# Side-chain preferences of a minibinder against FlgC

The binder covers a long, mostly helical face of FlgC, a protein of the bacterial flagellar basal-body rod. Aliphatic and aromatic side chains run along this surface, interspersed with charged residues and small residues that leave the backbone exposed. The 84-residue minibinder lays two helices against it.

Target sequence: MSFTHVMDVSATGLSAQRIRIGAISSNLANAQTTRTADGGPYQRKDVVFEQVMKGEYAGGVRVQRVIDDEKPPTLKYEPDHPDANEEGYVAYPNVNPIEEMVNMLEASKSYEANATVFETAKQLALRALEIGRA

Starting binder sequence: EEEEAREEIREKIEEIDEKHMEFFKKAAKFIKKLKDAKKDKDGNKDEIAEEAEEFEEEVIEDDKEIEELVEELEELEEKLEEIR

Co-folded model of the target and the binder:
Amino acid sequence: MSFTHVMDVSATGLSAQRIRIGAISSNLANAQTTRTADGGPYQRKDVVFEQVMKGEYAGGVRVQRVIDDEKPPTLKYEPDHPDANEEGYVAYPNVNPIEEMVNMLEASKSYEANATVFETAKQLALRALEIGRA
Amino acid sequence: EEEEAREEIREKIEEIDEKHMEFFKKAAKFIKKLKDAKKDKDGNKDEIAEEAEEFEEEVIEDDKEIEELVEELEELEEKLEEIR
Repeated sequence: MSFTHVMDVSATGLSAQRIRIGAISSNLANAQTTRTADGGPYQRKDVVFEQVMKGEYAGGVRVQRVIDDEKPPTLKYEPDHPDANEEGYVAYPNVNPIEEMVNMLEASKSYEANATVFETAKQLALRALEIGRA
Repeated sequence: EEEEAREEIREKIEEIDEKHMEFFKKAAKFIKKLKDAKKDKDGNKDEIAEEAEEFEEEVIEDDKEIEELVEELEELEEKLEEIR
């Protein structure tokens, strides 16, 4: 077991929350994006977590994948919009900015909690580094 | 040589910790901007989207930098074990 293993466990939690925060930021940035390179509206991103093993020990959590939310887009009647269909409707992303802001707050609090655990893990790793010299 | 390797590891660990805290501060600052934009009753959706896009780029950059630092720490750890 490496002396940094304790840090690696807590670091996977930080990485997972950074990826979640990034997905939320992408959702907020694209809440009104009616046309992407694929030709349709932006699809909300969601994050699926999984537990990982670091060597012989339980290793925390990581992002398994970033997926598209399956909720359908919202149709609005805007016939003058360049992305309007033949019936005059525009498909808007399935992003609720208020919900995304709540998710951002939750992710940030989780990040802070993991950062606190990481600080403890850092102190343990530094002590193990000193002891291992013997 | 062993003591030098230990110091390099110690410095890298501190650098990684600093980057984690720097990211948290950026996230906290962005959240404050979101809260302030919400209080402005105009519901400044374009401003929120611009801030979110800028922050998303910062997330990508910081995540990449932290990954590189972790890889460097792993290399330093391997170097120390070879000396021992």

All structures and binding effects described here are computed predictions, not experimental observations.

In the starting model, the binder's first helix runs from target Leu129 and Arg133, past Phe118 and Tyr111, to Met101. The second returns along target Ala29, Gly22 and Arg18 to Phe3. Each variant is built on and compared with the reference, the best design at that point, which is initially the starting sequence. Mutations always refer to the binder.

## 1. V59L

V59L, in the second helix, reduces predicted binding. Binder Val59 rests against target Gly22, whereas leucine contacts Ile21 instead. The backbone hydrogen bond from binder Glu56 to target Ser25 disappears, as does packing against target Arg18 and Phe118 by binder Ile66 and Asp17, respectively. Glycine lets helices approach closely, and the larger leucine may disturb that fit.

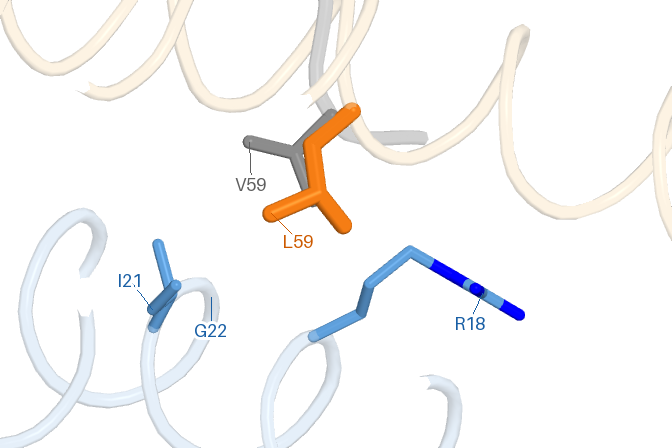
V59L beside target Arg18, Ile21 and Gly22, with the old side chain in gray, the new one in orange and target residues in blue. Dashes in these pictures mark polar contacts in a single prediction; only those that persist from model to model count as bonds in the text.

## 2. R84K

With R84K, predicted binding is essentially unchanged, and the reference stays. The binder's terminal arginine only grazes target Gly132, and lysine finds no lasting partner. An exchange that preserves charge at so peripheral a site appears to matter little.

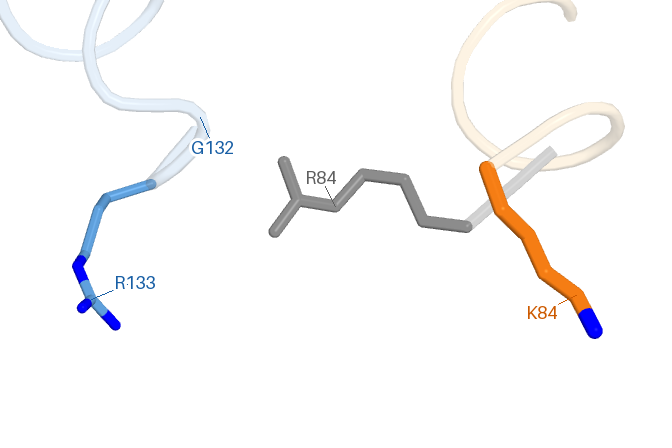
R84K with target Gly132 and Arg133.

## 3. E77I

The E77I variant ranks worse than the reference. Late in the second helix, binder Glu77 hydrogen-bonds to target Ser2 and Thr4 while lying against Phe3. Isoleucine touches Phe3 and Thr4, but its side chain cannot accept hydrogen bonds, which probably contributes to the decline. The first helix also loses contacts, including the salt bridge from binder Arg10 to target Glu130.

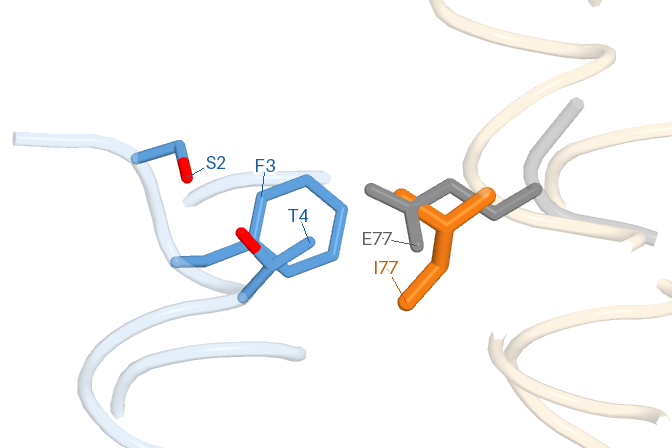
E77I beside target Ser2, Phe3 and Thr4.

## 4. F23D/I31M

Predicted affinity decreases sharply with F23D/I31M, both in the first helix. In the reference, binder Phe23 sits among target Arg18, Ile21 and Tyr111, and binder Ile31 meets target Met104 and Leu105. The variant cannot be placed reliably, so its contacts are unknown. Burying a carboxylate in place of an aromatic ring is plausibly costly, although the two mutations are not separated.

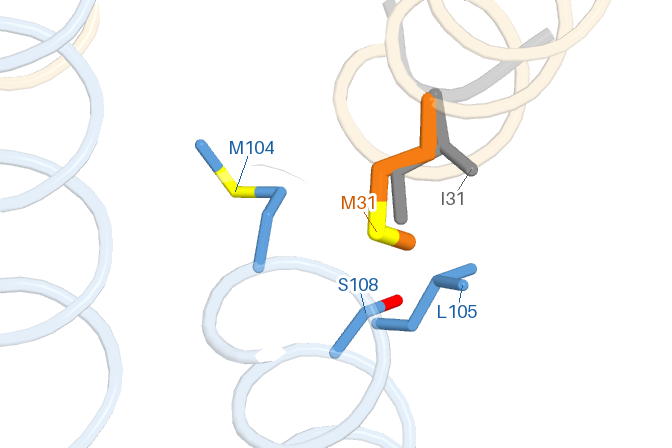
I31M, superimposed on the reference pose, with target Met104, Leu105 and Ser108.

## 5. V59I

V59I underperforms in silico. Like leucine, isoleucine trades the contact with target Gly22 for one with Ile21, and binder Glu56 again loses its backbone hydrogen bond to target Ser25. Because isoleucine retains valine's β-branching, added bulk is the likelier problem for both substitutions.

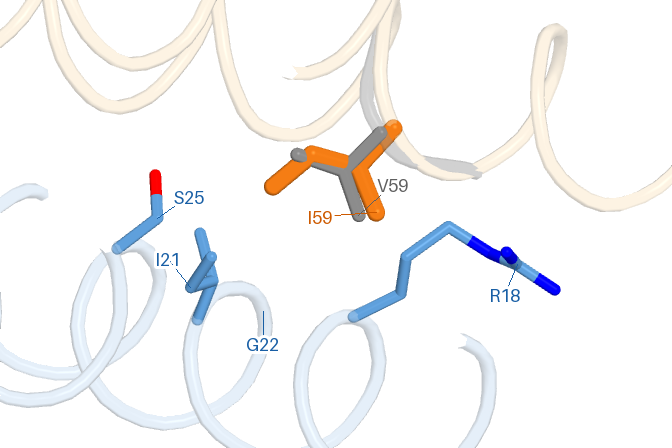
V59I among target Arg18, Ile21, Gly22 and Ser25.

## 6. H20L/A49V

The modelled interface deteriorates markedly with H20L/A49V, one mutation in each helix. Binder Leu20 keeps histidine's packing against target Leu14 and Phe118 but lacks its side-chain hydrogen bonds to Arg18 and Tyr111. Binder Val49 touches target Ala29 as alanine does, yet nearby binder Ala52 loses its hold on target Ser25 and Leu28. A new salt bridge between binder Glu56 and target Lys45 does not compensate. Either leucine's shape or the extra volume at position 49 could be responsible.

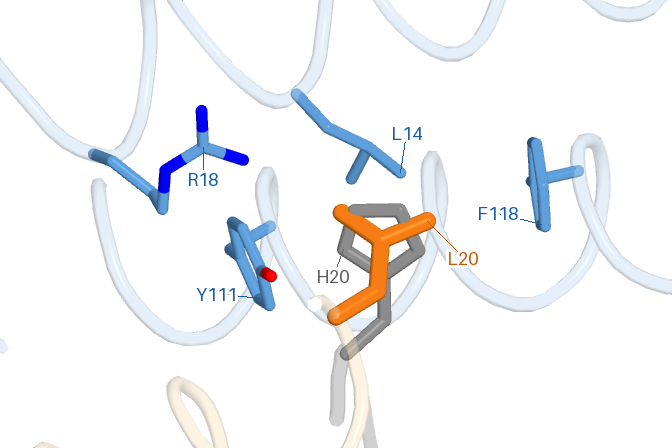
H20L with target Leu14, Arg18, Tyr111 and Phe118.

## 7. D63H/E77L

D63H/E77L ranks far worse. It removes two carboxylates from the second helix: Asp63, which pairs with target Arg18, and Glu77, which hydrogen-bonds to target Ser2 and Thr4. No dependable binding arrangement emerges. The loss of either polar anchor may contribute, and their shares cannot be assigned.

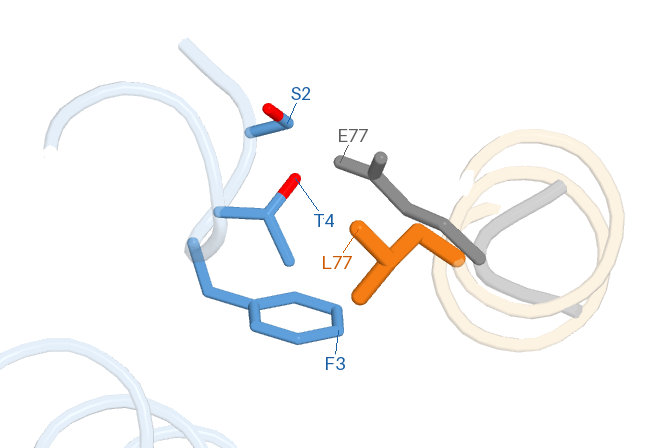
E77L, overlaid on the reference pose, beside target Ser2, Phe3 and Thr4.

## 8. F24Y/A52S

Predicted binding is improved by F24Y/A52S, which becomes the reference. In the first helix, binder Tyr24 preserves the ring's packing against target Tyr111 and Glu112 and adds a hydrogen bond to Glu112. In the second, Ser52 retains alanine's contacts with target Ser25, Leu28 and Ala29, while binder Ile48 now reaches target Leu28 and Met101. Pairing a phenolic hydroxyl with a carboxylate is an attractive explanation, but neither mutation is tested alone.

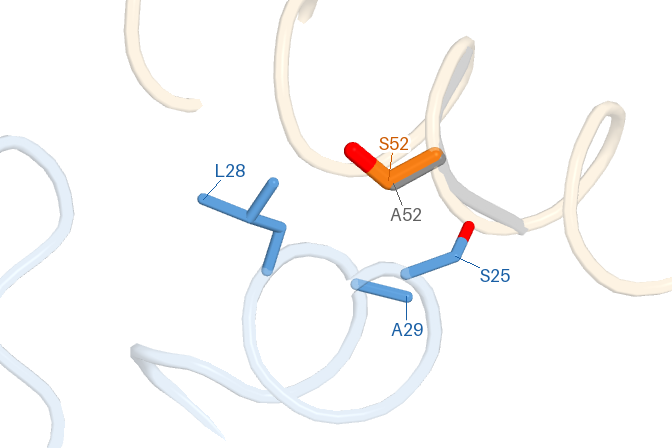
A52S beside target Ser25, Leu28 and Ala29.

## 9. R84Q

R84Q ranks about level with the new reference and is not retained. Glutamine gives up the terminal arginine's marginal contact with target Gly132, and binder Ile48 slips away from target Leu28. A positive side chain at the binder's end seems dispensable.

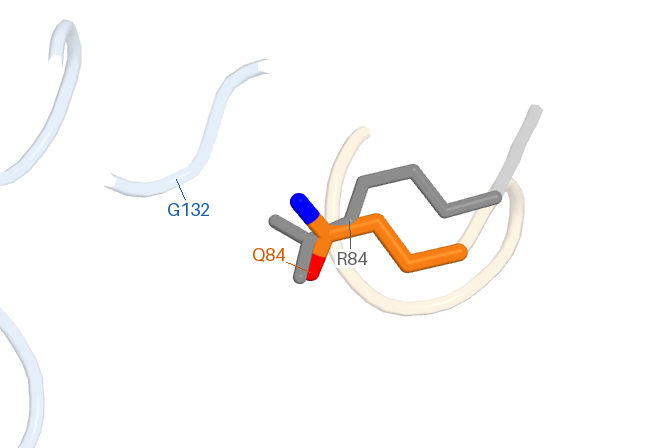
R84Q with target Gly132.

## 10. V59L

On the F24Y/A52S background, V59L decreases predicted affinity. The side chain again moves from target Gly22 to Ile21, and the backbone hydrogen bond between binder Glu56 and target Ser25 is lost. The recurrence suggests a local size limit that the carried mutations do not relieve.

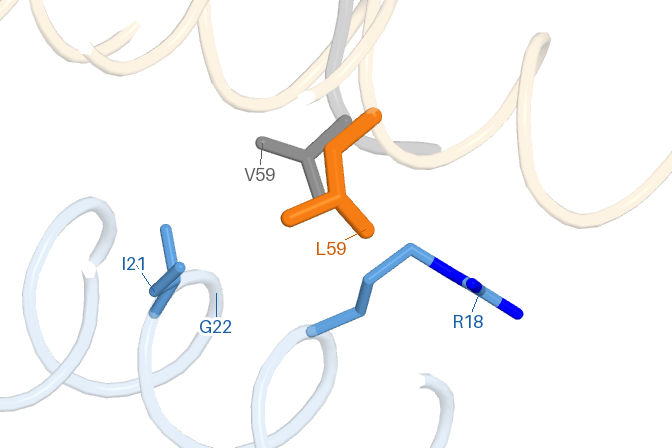
V59L with target Arg18, Ile21 and Gly22.

## 11. D63F

Predicted binding is greatly reduced by D63F. Binder Asp63 forms a salt bridge with target Arg18, which phenylalanine cannot reproduce, and the variant has no well-defined position on the target. This single mutation shows that the site matters in itself, probably through charge pairing, though the ring's bulk may also interfere.

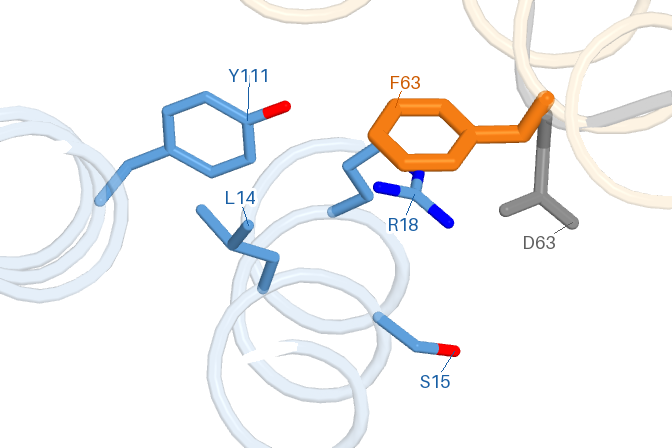
D63F, superimposed on the reference pose, with target Leu14, Ser15, Arg18 and Tyr111.

## 12. S52N/E56M

S52N/E56M underperforms the reference by a wide margin in silico. Binder Ser52 and Glu56, a helical turn apart, both hydrogen-bond through their backbones to target Ser25. The former also lies against target Leu28 and Ala29, the latter against Ser26. The variant's placement is too uncertain to describe new contacts. Asparagine may crowd this close approach, or methionine may suit its polar surroundings poorly.

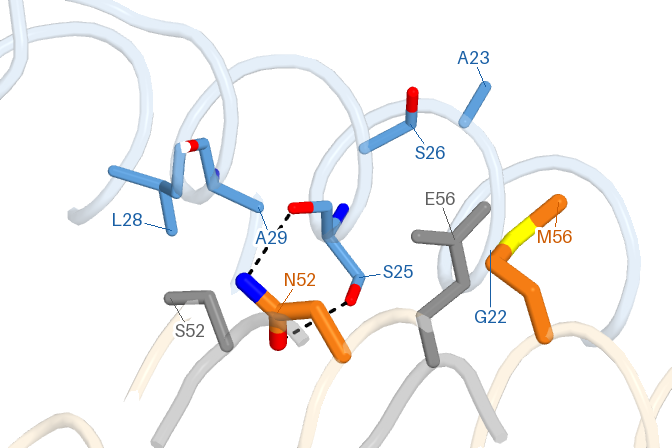
S52N/E56M with target Gly22, Ala23, Ser25, Ser26, Leu28 and Ala29.

## 13. E3K

The charge reversal E3K leaves predicted affinity much the same and is not carried forward. Near the binder's N terminus, Glu3 forms a salt bridge with target Arg133, whereas lysine has no stable partner. Binder Arg6 also loses its hydrogen bonds to the target backbone, while binder Lys45 gains contact with target Gln32. These polar interactions at the edge appear to be weak or easily offset.

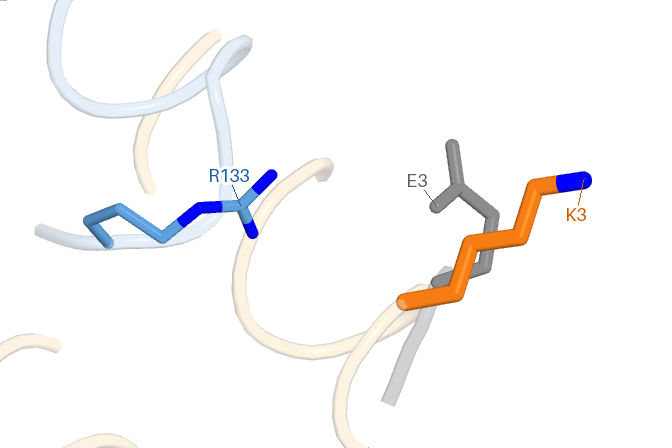
E3K with target Arg133.

## 14. M21H/A49S

M21H/A49S makes no appreciable difference to predicted binding, so the reference stands. Binder Met21 only brushes target Ala115, and histidine makes no persistent contact. Binder Ser49 stays against target Ala29 and adds a hydrogen bond to its backbone, but binder Glu3 and Arg6 lose polar contacts at the far end. The gains and losses may cancel, or each may be minor.

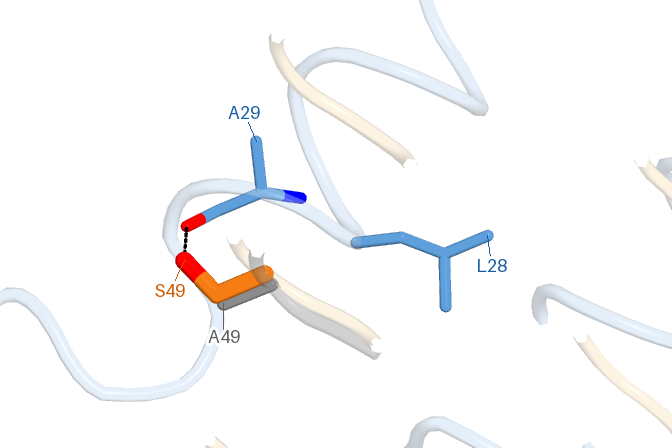
A49S beside target Leu28 and Ala29.

## 15. R6L/I48A

With R6L/I48A, the modelled interface deteriorates severely. Binder Leu6 still touches target Leu129 and Arg133 but cannot make arginine's hydrogen bonds to the backbone of Leu129 and Gly132. Binder Ala48 falls short of target Leu28 and Met101, and binder Ile9 and Ile13 lose contact with target Leu129 and Leu126, respectively. The Arg6 hydrogen bonds vanish without penalty in the preceding two variants, so lost hydrophobic packing is the likelier cause, although neither mutation is isolated.

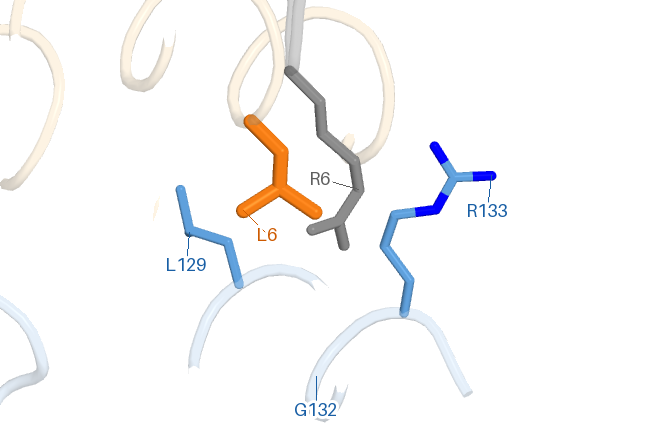
R6L with target Leu129, Gly132 and Arg133.

## 16. F23L

A large decrease in predicted affinity follows F23L. The ring of binder Phe23 spans target Arg18, Ile21 and Tyr111, while leucine reaches only Arg18. Packing also shifts along the first helix, where binder Ile13 and Glu14 no longer lie against target Lys122. Hydrophobicity alone seems insufficient here, perhaps because a broad, flat ring is needed to bridge the target's helices.

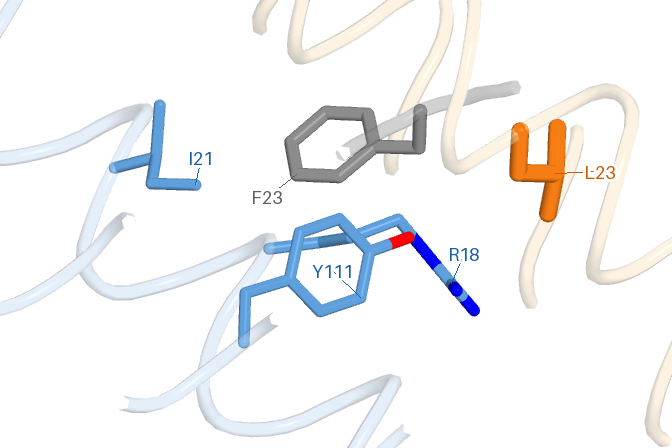
F23L among target Arg18, Ile21 and Tyr111.

## 17. H20V

H20V outperforms the reference in silico and replaces it. Valine gives up histidine's side-chain hydrogen bonds to target Arg18 and Tyr111, but keeps the backbone hydrogen bond to Tyr111 and the contacts with Leu14 and Phe118. It also gains packing against target Tyr111 and Ala115. A compact nonpolar residue apparently suits this largely hydrophobic site. The H20L/A49V result therefore more probably reflects leucine's shape or binder Val49 than the missing histidine bonds.

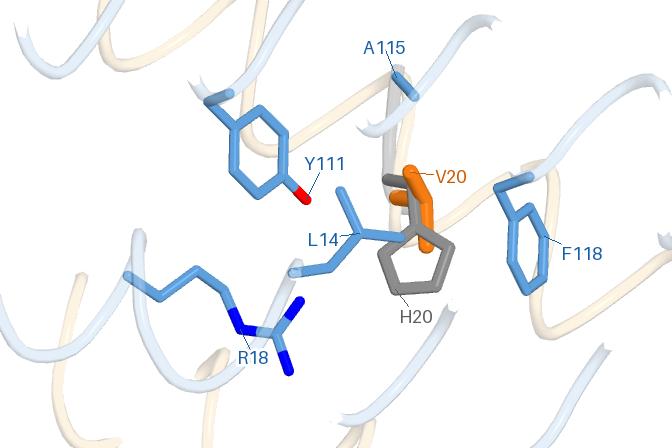
H20V with target Leu14, Arg18, Tyr111, Ala115 and Phe118.

## 18. D17R

The D17R variant ranks far worse and is set aside. In the first helix, binder Asp17 rests against target Phe118 and forms a salt bridge with Lys122, despite the nearby acidic Glu119. Arginine might in principle pair with that glutamate, but no trustworthy complex is obtained. Repulsion from target Lys122 and the longer side chain are both plausible causes.

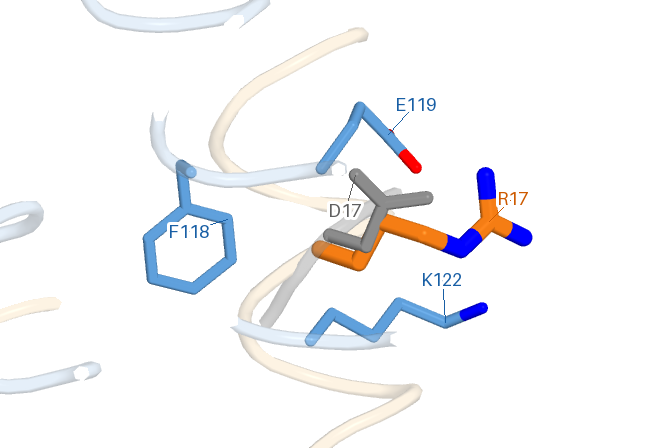
D17R, overlaid on the reference pose, with target Phe118, Glu119 and Lys122.

## The resulting design

The best design overall carries H20V/F24Y/A52S. It ranks far better than the starting sequence, and its interface is predicted with confidence.

Final binder sequence: EEEEAREEIREKIEEIDEKVMEFYKKAAKFIKKLKDAKKDKDGNKDEIAEESEEFEEEVIEDDKEIEELVEELEELEEKLEEIR

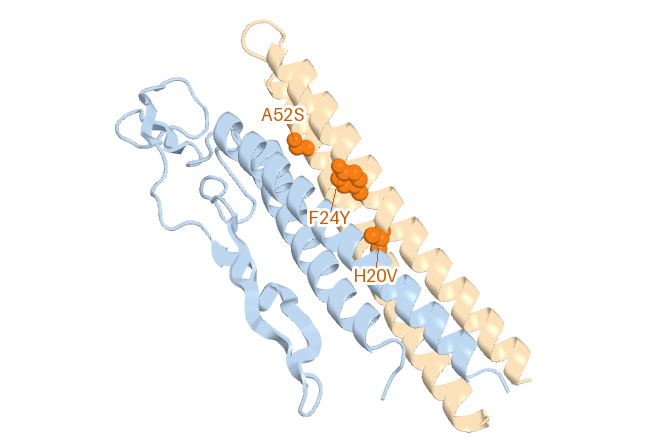
The whole final complex, with the target in pale blue, the binder in pale orange and side chains that differ from the start as orange spheres.

## What the predictions favor against FlgC

The predictions favor a hydrophobic center with closely matched shapes. Binder position 20 suits a compact valine among target Leu14, Tyr111, Ala115 and Phe118, while position 23 prefers a phenylalanine spanning target Arg18, Ile21 and Tyr111. Binder Val59 fits opposite target Gly22 better than either larger aliphatic residue. Binder Tyr24 and Ser52 are favored as a pair.

Polar anchors flank this center. The models favor carboxylates at binder positions 17 and 63, facing target Lys122 and Arg18, and at 77, facing target Ser2 and Thr4. Peripheral binder positions 3 and 84 tolerate the substitutions tried, as do 21 and 49 in M21H/A49S.

The changes to avoid are replacing those acidic anchors with nonpolar or basic residues, removing the ring at 23 and enlarging 59. More tentatively, because the evidence comes from paired mutations, the predictions also favor keeping a substantial hydrophobic side chain at binder position 48 and small ones at 49 and 52, where the second helix passes close to target Leu28 and Ala29.